The target is an adenosine deaminase domain-containing protein from Euteleostomi.

Target sequence: MDHEVGLFCRELPKVELHAHLNGSVSYQTIEKLIRRKPHLNIEHSMTAIGKGQRRTLEECFQVFKVIHQLVDTEEDILMVATDVIREFAEDGVKYLELRSTPREEKNTGLTKKRYVETIIKAIQQCKNEGVDIDVRFLVAIDRRNGPEAAMETVKLAEEFLLSSDGLVVGLDLSGDPKVGHGKDLLPALQRGRNSGLKLSLHLSEVPSQLEESDLLLNLPPDRIGHGTFLHPEMGGSQSLVDKKRRHDNFSKSSP

Starting minibinder: RRRPFLVIERPPFFDYKPSKYILFDSEGRSVTFYALPDDFRIEQDRRGNLYVVFNDGTILRVSN

Backbone model:
């Protein structure tokens, strides 16, 4: 019974949009990294989670911190991205949009450009090895780093729009929704849109940001994640709901 | 080759918030719902109709 239900879910073709690279790392991959880095003395018991269990927001941040400590070289990024892509393919995902914020580590020589290049390499290697999945990459803007960093990230993504053979397709805006205001990011987002990068935005993640959601919908974005707080009963307005619905109908497309 | 498929839109951070799911049937009809990954299953009857069955017993149909 349970075995047969699981097989049907795996056989159903899936499209995964805005999957966070670091949020998709399996426990098995975390264990591999820890075994290779015994000098870090990382306790990772909280990264193991039983079926049906959920993490609180604080627990998610702790897991993210563990992964951030473990993944600091190009070799680590290659392993993580490769494992993530293969695991999605095994689950029946046929189209995958990965997102990640480019990162540097001076101690290992990792640059933001090399970060993106390594993810592209992982995608290309999986393709060459016959893994049955179509993968694209969104370069993520972290709101916490401010508008100047956002512009730098957009310029980096522009370099890869043409040079990645179509694998880098766009930008993602996320991060702590309580930090900054989306209007300060408009110049960077407008530049990305004008360059031909797709915009994937996560709007209205907190009730206090409804004004920001209205501004960003005017760009417009190519895809919108969530929108839970746009509804009037959650502090939004029917006008915001109607604007999102028109956007969803316009930008709905098959992968 | 018209197979049903599932579109999954992940939340911005982790799986602690519901993902948005869009289930398409072989005729292009769809149903949209928000759920945590383990809170539902997808079932198909003998006629090929698709259903989303939640753990609390709620059922959504992919229909007209």
């Amino acid at each position: 019974m349970d075995h047969e239900v699981g097989l049907f879910c795996r056989e159903l073709p899936k499209v995964e949009l805005h999957a966070h690279l670091n949020g998709s790392v399996s426990y098995q991959t975390i264990e591999k990294l820890i075994r290779r880095k015994p000098h870090l003395n990382i306790e990772h018991s909280m990264t193991a989670i039983g079926k049906g269990q959920r993490r609180t927001l604080e627990e998610c941040f702790q897991v993210f911190k563990v992964i951030h400590q473990l993944v600091d070289t190009e070799e680590d990024i290659l392993m993580v991205a490769t494992d993530v892509i293969r695991e999605f393919a095994e689950d029946g995902v046929k189209y995958l949009e990965l997102r990640s914020t480019p990162r540097e580590e001076k101690n290992t020589g990792l640059t933001k450009k090399r970060y993106v290049e390594t993810i592209i390499k992982a995608i290309q290697q999986c393709k060459n090895e016959g893994v049955d999945i179509d993968v694209r990459f969104l370069v993520a803007i972290d709101r916490r780093n401010g508008p100047e960093a956002a512009m730098e990230t957009v310029k980096l993504a522009e370099e890869f729009l043409l040079s990645s053979d179509g694998l880098v397709v766009g930008l993602d805006l996320s991060g702590d929704p309580k930090v900054g205001h989306g209007k300060d990011l408009l110049p960077a987002l407008q530049r990305g849109r004008n360059s031909g990068l797709k915009l994937s935005l996560h709007l209205s993640e907190v009730p206090s940001q409804l004004e920001e959601s209205d501004l960003l919908l005017n760009l417009p974005p190519d895809r919108i994640g969530h929108g839970t707080f746009l509804h009037p009963e959650m502090g939004g307005s029917q006008s915001l709901v109607d604007k999102k619905r028109r956007h969803d109908n316009f930008s709905k497309s098959s992968p | 080759r018209r197979r049903p498929f599932l579109v999954i839109e992940r939340p911005p951070f982790f799986d602690y918030k519901p993902s948005k799911y869009i289930l398409f049937d072989s005729e292009g009809r769809s149903v949209t719902f928000y759920a945590l990954p383990d809170d539902f299953r997808i079932e198909q009857d003998r006629r090929g109709n698709l259903y989303v069955v939640f753990n609390d017993g709620t059922i959504l149909r992919v229909s007209n």

All structures and effects here are computed, and none has been confirmed by experiment.

## Mutant 1: R3L, F5Y, T58R

Binder residues R3 and F5 both rest against target P13, while binder T58 has no steady contact. When introduced together, R3L, F5Y and T58R are predicted to improve binding, and all three are carried forward.

Y5 keeps the contact with target P13, but neither L3 nor R58 holds onto the target. The binder shifts, bringing its F13 against target C60. These contacts do not reveal which mutation helps.

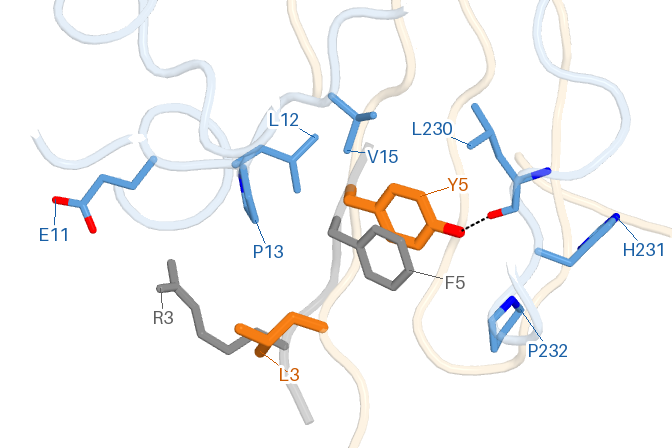
F5Y and R3L near target L12, P13 and V15, with old side chains gray, new ones orange and target residues blue. Each close-up shows one of several predicted models, with close polar atoms joined by dashes; the discussion ignores those that don't recur across predictions.

## Mutant 2: P12L, K17E, L50V

Binder P12 only grazes target H20, G23 and R99, and binder K17 and L50 have no lasting partners. What is modeled is P12L with K17E and L50V, and it appears to leave binding about the same. The best design so far stands.

The binder's new L12 packs against target H20 and F64, while E17 and V50 stay unengaged. As the pose shifts, binder Y16 loses target C60, so gains and losses may cancel.

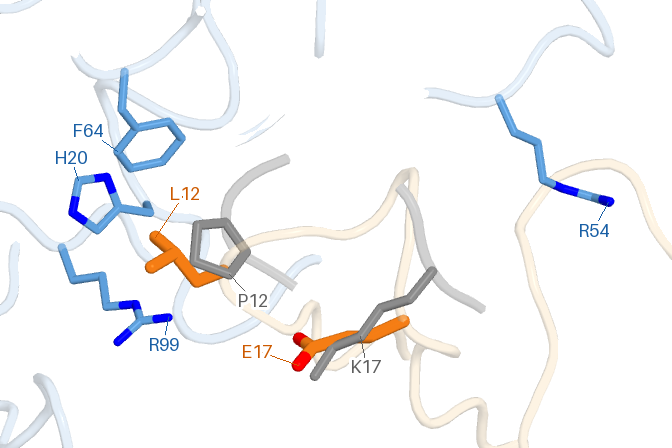
P12L and K17E with target H20, R54, F64 and R99.

## Mutant 3: P12L, K17E, I22T

The lightly touching binder P12 and unengaged K17 change again, now alongside I22, which also lacks a steady contact. For the P12L, K17E and I22T variant, we'd expect stronger binding than for the best design so far, which it replaces.

Binder L12 again meets target H20 and F64, and binder E17 brushes target T228 and L230. Leucine plausibly reaches aromatic surface that proline's compact ring covers poorly. Yet the difference from mutant 2 lies at binder positions 22 and 50, and neither has a contact to explain it.

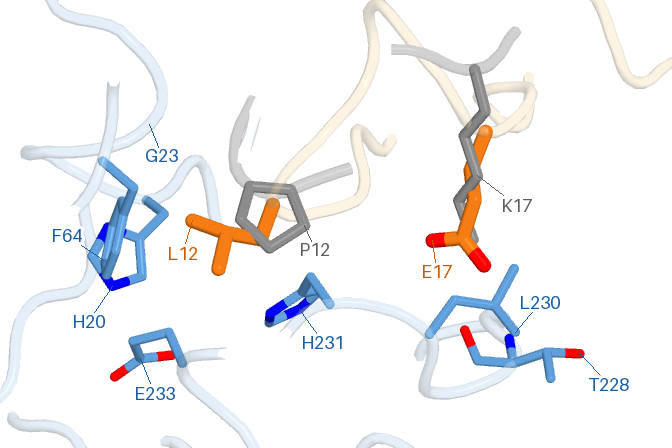
P12L and K17E with target H20, F64, T228 and L230.

## Mutant 4: Y5F, L12P, E17G

Binder Y5 lies on target P13, binder L12 on target H20 and F64, and binder E17 is in faint contact. Owing to Y5F, L12P and E17G, the modeled complex weakens, and the mutant is dropped.

Binder F5 touches target P13 and V15, and G17 has no partner. Binder P12 turns to target H202 and H226, with a backbone hydrogen bond to R99. Losing leucine's packing is one possible cause.

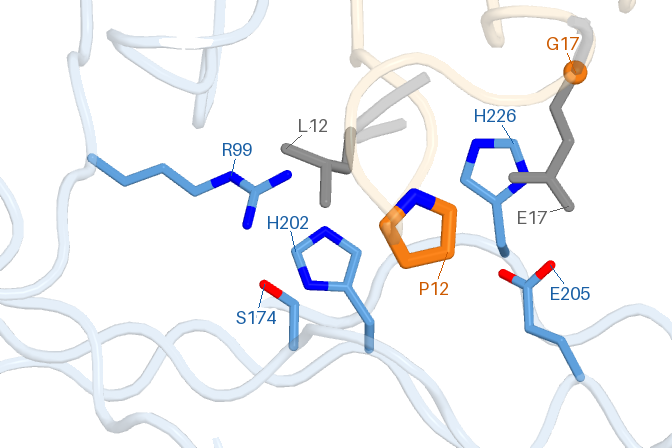
L12P and E17G near target R99, H202 and H226, with the old binder laid onto the new pose.

## Mutant 5: I8Y, I42P, R46W

Binder I8 hydrogen-bonds to the backbone of target V15 and L17 and packs against K14 and E16. Binder I42 touches target F8, and R46 has no steady partner. Here I8Y, I42P and R46W sharply lower predicted binding and are discarded.

Binder Y8 preserves the old contacts, P42 moves to target C9 and L12, and W46 stays unengaged. The contacts hardly explain the drop. Proline lacks a backbone NH, so it may disturb the binder strand containing position 42.

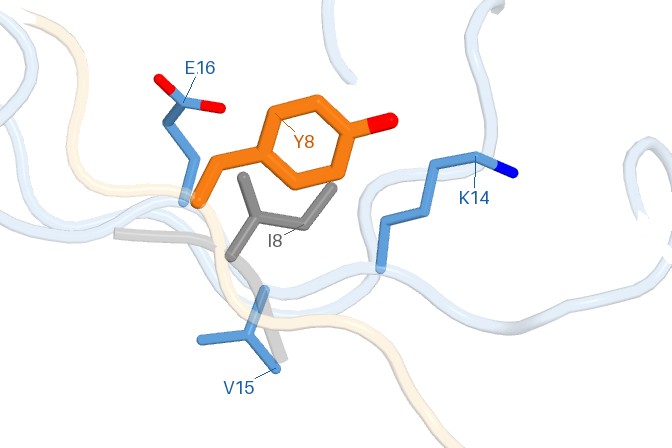
I8Y beside target K14, V15 and E16.

## Mutant 6: L12P, E17S, L36P

Binder L12 covers target H20 and F64, binder E17 brushes target T228 and L230, and binder L36 leans on target R54. Per the model, binding after L12P, E17S and L36P moves downward, so the best design so far stays.

Binder P36 retains target R54, but P12 only skims target R99 and S17 has no partner. Binder F13 also slips off target L57 and F64, suggesting a loop less well seated on the hydrophobic surface.

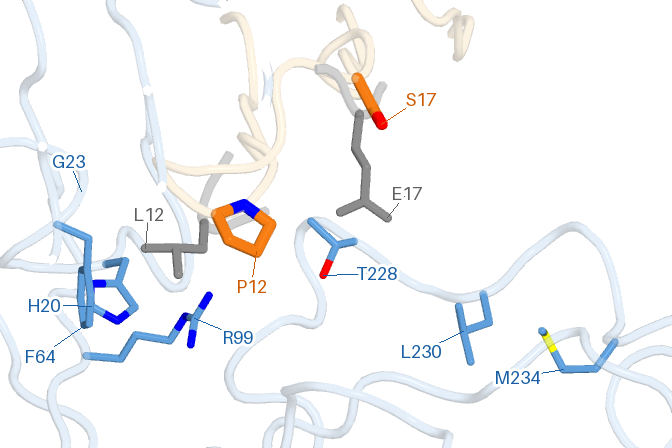
L12P and E17S with target H20, F64, R99 and T228.

## Mutant 7: E9D, F13R, I42E

Binder E9 packs against target L17 and H18 and hydrogen-bonds to H18. Binder F13 sits among target L57, C60, F61 and F64, and binder I42 touches target F8. Introduced together, E9D, F13R and I42E are predicted to impair binding severely and are not kept.

Binder D9 retains only the hydrogen bond, and E42 lies against target L12. Binder R13 leaves the hydrophobic patch for target G23, S24 and F88, forming a salt bridge with D91. That charge pair probably cannot repay the lost aromatic packing, although the other mutations may contribute.

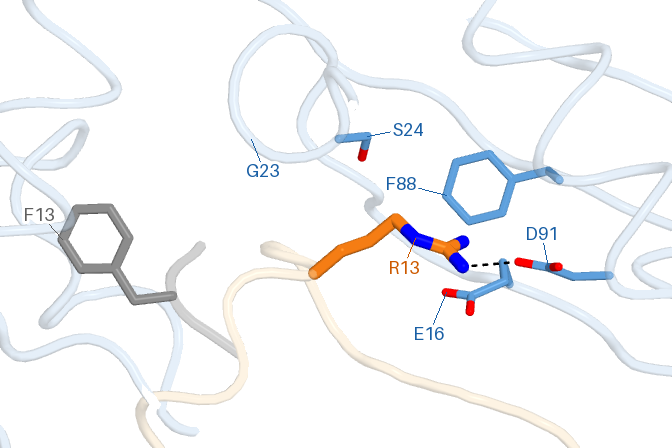
F13R near target G23, S24, F88 and D91, with the old binder laid onto the new pose.

## Mutant 8: E9D, R41I, D45E

Binder E9 engages target L17 and H18, binder R41 touches target V5, and binder D45 has no steady contact. Modeled together, E9D, R41I and D45E appear to impair binding, and the mutant is set aside.

Binder I41 scarcely reaches target V5, and E45 stays free. Binder D9 again hydrogen-bonds to target H18 without packing. Aspartate is one methylene shorter than glutamate, and that reach may matter.

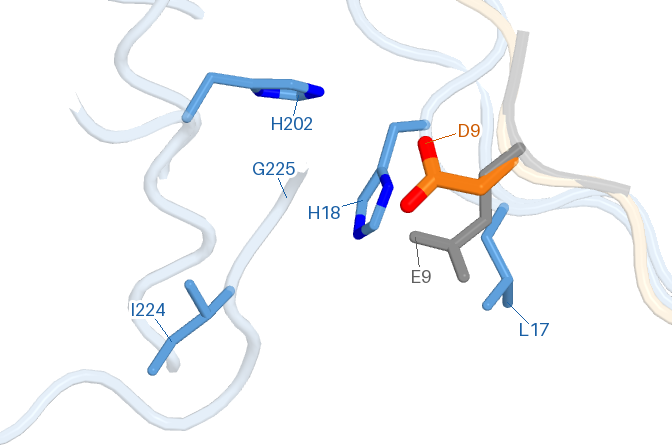
E9D beside target L17 and H18.

## Mutant 9: L6F, R10N, F14P

Binder L6 pairs with the backbone of target P13 and V15, binder R10 forms a salt bridge with target E16, and binder F14 grazes target G23. For the L6F, R10N and F14P variant, we'd expect weaker binding than for the best design so far, which remains.

Binder F6 adds packing against target C9, L12 and K14, and P14 still grazes target G23. Binder N10 hydrogen-bonds to target E16, L17 and H18, but the salt bridge disappears, as does binder E9's hold on target H18. The new contacts may be worth less than those lost.

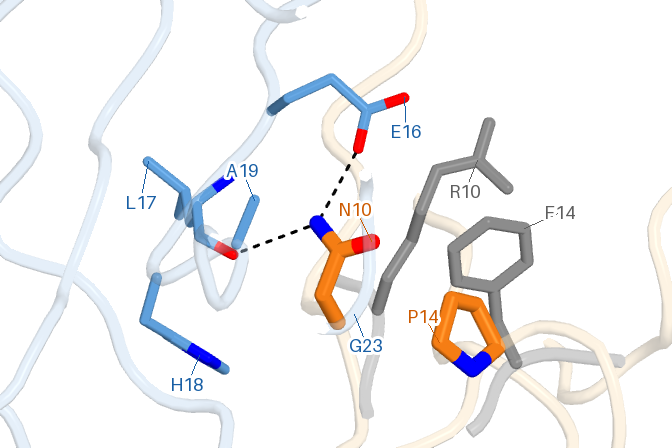
R10N and F14P near target E16, H18 and G23, with the old binder laid onto the new pose.

## Mutant 10: L3R, L12P, E17K

Binder L3 and E17 touch the target only lightly, while binder L12 packs against target H20 and F64. With L3R, L12P and E17K, the predicted complex weakens, and none is retained.

Binder R3 regains target P13, K17 has no partner, and P12 moves to target H202 and H226. Binder F13 loses target C60, again hinting that proline at 12 seats this loop less well.

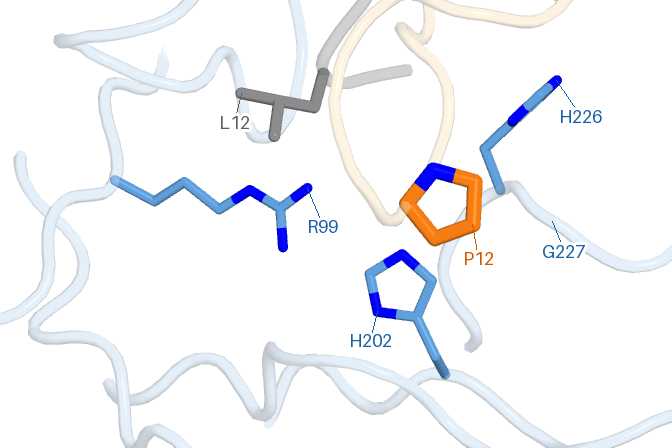
L12P near target R99, H202 and H226, with the old binder laid onto the new pose.

## Mutant 11: Y5R, L6W, F13L

Binder Y5 rests on target P13, binder L6 pairs with the target backbone, and binder F13 occupies the patch around target F61. Here Y5R, L6W and F13L greatly lower predicted binding and are rejected.

The placement of the binder is too uncertain to read new contacts. Removing two aromatic contacts while enlarging a strand residue could unsettle both the strand and the loop.

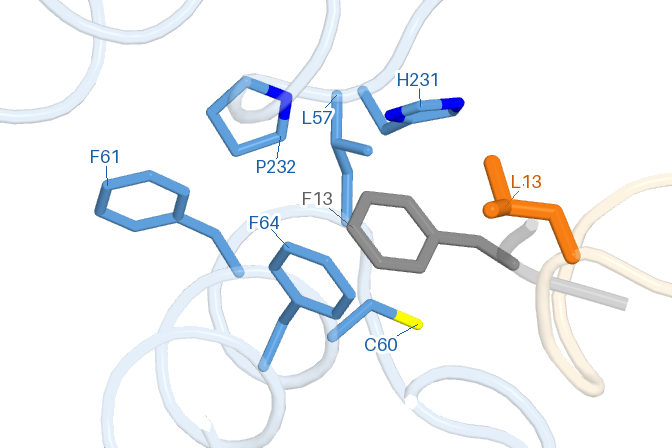
F13L near target L57, C60, F61 and F64, with the variant laid onto the earlier design's pose.

## Mutant 12: I8R, Y16I, I59V

Binder I8 packs against target K14 and E16, binder Y16 touches target L57, and binder I59 has no steady contact. Per the model, binding after I8R, Y16I and I59V moves upward, making this the best design so far.

Binder R8 keeps the backbone pairing and forms salt bridges with target E16 and D91, which plausibly outweigh its closeness to the target's positive K14. Binder I16 covers target L57 and C60, while V59 stays unengaged. The shifted pose also lets the backbone of binder P37 hydrogen-bond to target R54. No single mutation can take the credit.

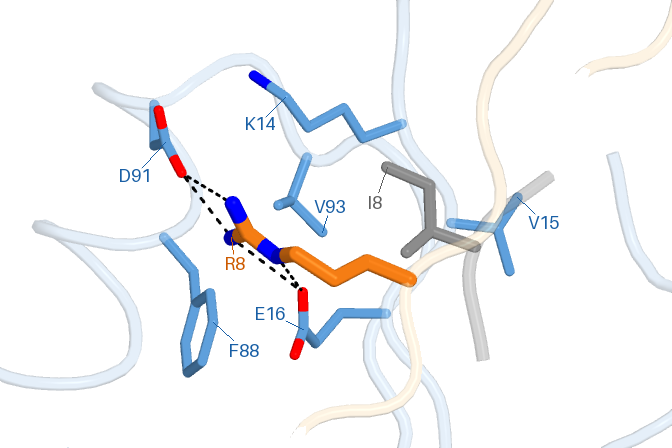
I8R with target K14, E16 and D91.

## Mutant 13: Y5F, L12P, L36V

Binder Y5 lies on target P13 and V15, binder L12 on target H20 and F64, and binder L36 on target R54. When introduced, Y5F, L12P and L36V are predicted to impair binding and are not adopted.

Binder F5 keeps both contacts, while P12 moves to target F229. The shorter V36 loses target R54, as does the salt bridge from binder D39. Changes in either loop could explain the decline.

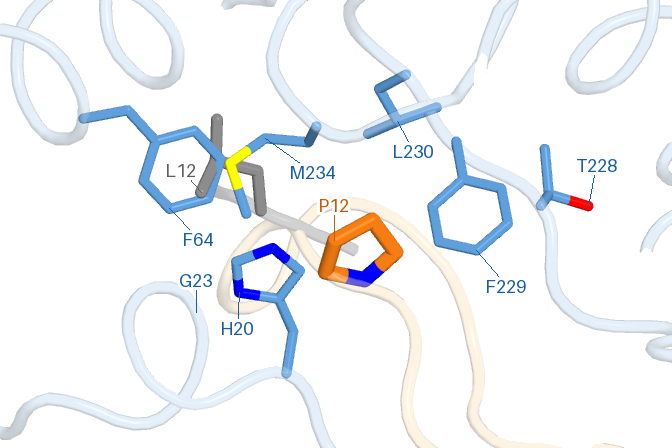
L12P with target H20, F64 and F229.

## Mutant 14: Y5F, R8I, L12P

Binder Y5 and L12 hold those same contacts, and binder R8 bridges target E16 and D91. The modeled combination of Y5F, R8I and L12P appears to impair binding, leaving the best design so far unchanged.

Binder F5 keeps only target P13, and P12 only target F64. Binder I8 preserves the backbone pairing but cannot form salt bridges. This fits a useful charge at position 8 without isolating it.

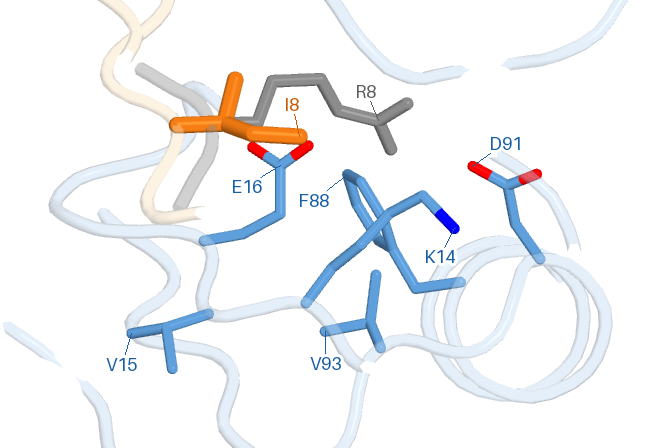
R8I with target K14, E16 and D91.

## Mutant 15: L12P, P37R, L50V

Binder L12 packs against target H20 and F64, binder P37 hydrogen-bonds to target R54, and binder L50 has no steady partner. For the L12P, P37R and L50V variant, we'd expect much weaker binding, so it is discarded.

Binder P12 just brushes target H20, and V50 stays unengaged. Binder R37 pairs with target D91, while binder R8 loses that partner and E9 loses target H18. The arginines may compete for one carboxylate.

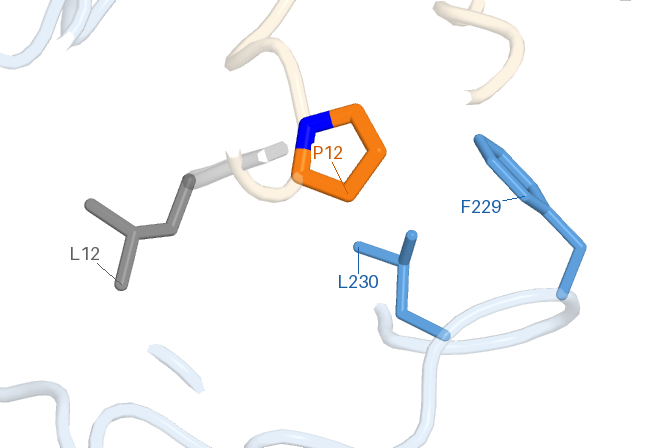
L12P near target F229 and L230, with the old binder laid onto the new pose.

## Mutant 16: R1F, I16L, L36V

Binder R1 has no steady contact, binder I16 covers target L57 and C60, and binder L36 touches target R54. Owing to R1F, I16L and L36V, the modeled complex weakens greatly, and the mutant is dropped.

Binder F1 stays free and L16 keeps both partners. Binder V36, P37 and D39 all lose target R54. Together with mutant 13, this suggests that leucine at 36 helps hold the loop against that arginine.

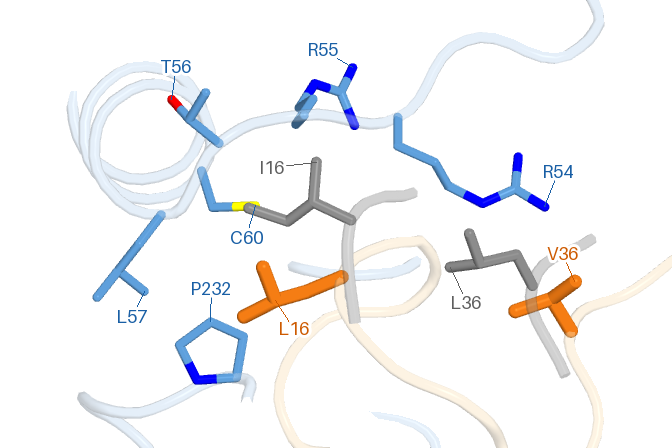
I16L and L36V with target R54, L57 and C60.

## What the target wants

The best design overall is mutant 12, which carries R3L, F5Y, I8R, P12L, Y16I, K17E, I22T, T58R and I59V. It has a confidently modeled interface and is predicted to bind far better than the start.

Final minibinder: RRLPYLVRERPLFFDIEPSKYTLFDSEGRSVTFYALPDDFRIEQDRRGNLYVVFNDGRVLRVSN

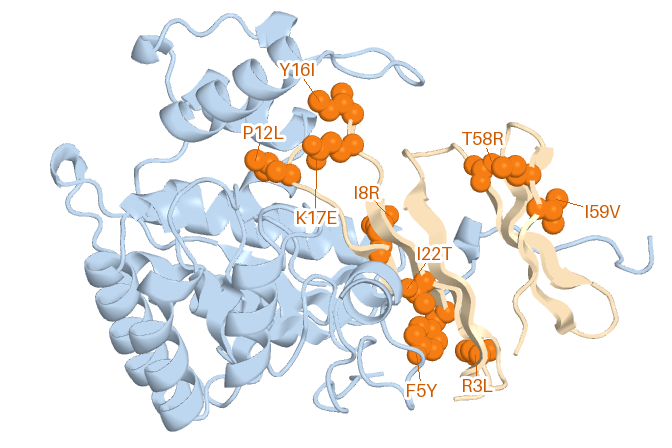
The final complex, with the target pale blue, the binder pale orange and side chains that differ from the start as orange spheres.

Because mutations always come in groups, each positional preference is an inference. The predictions favor a binder strand at positions 5 to 9 that pairs with the backbone of target P13, V15 and L17. On the binder, they favor an aromatic residue at 5, arginines at 8 and 10 for target E16 (with 8 also reaching D91), and glutamate at 9 for target L17 and H18.

In the following binder loop they favor hydrophobic side chains: leucine at 12 for target H20 and F64, phenylalanine at 13 for target L57, C60 and F61, and isoleucine at 16 for target L57 and C60. Binder L36, P37 and D39 together hold target R54.

The predictions argue against proline at binder position 12 or in the strand at 42, replacing binder F13, shortening binder E9 or L36, and adding an arginine at 37 that may compete for target D91.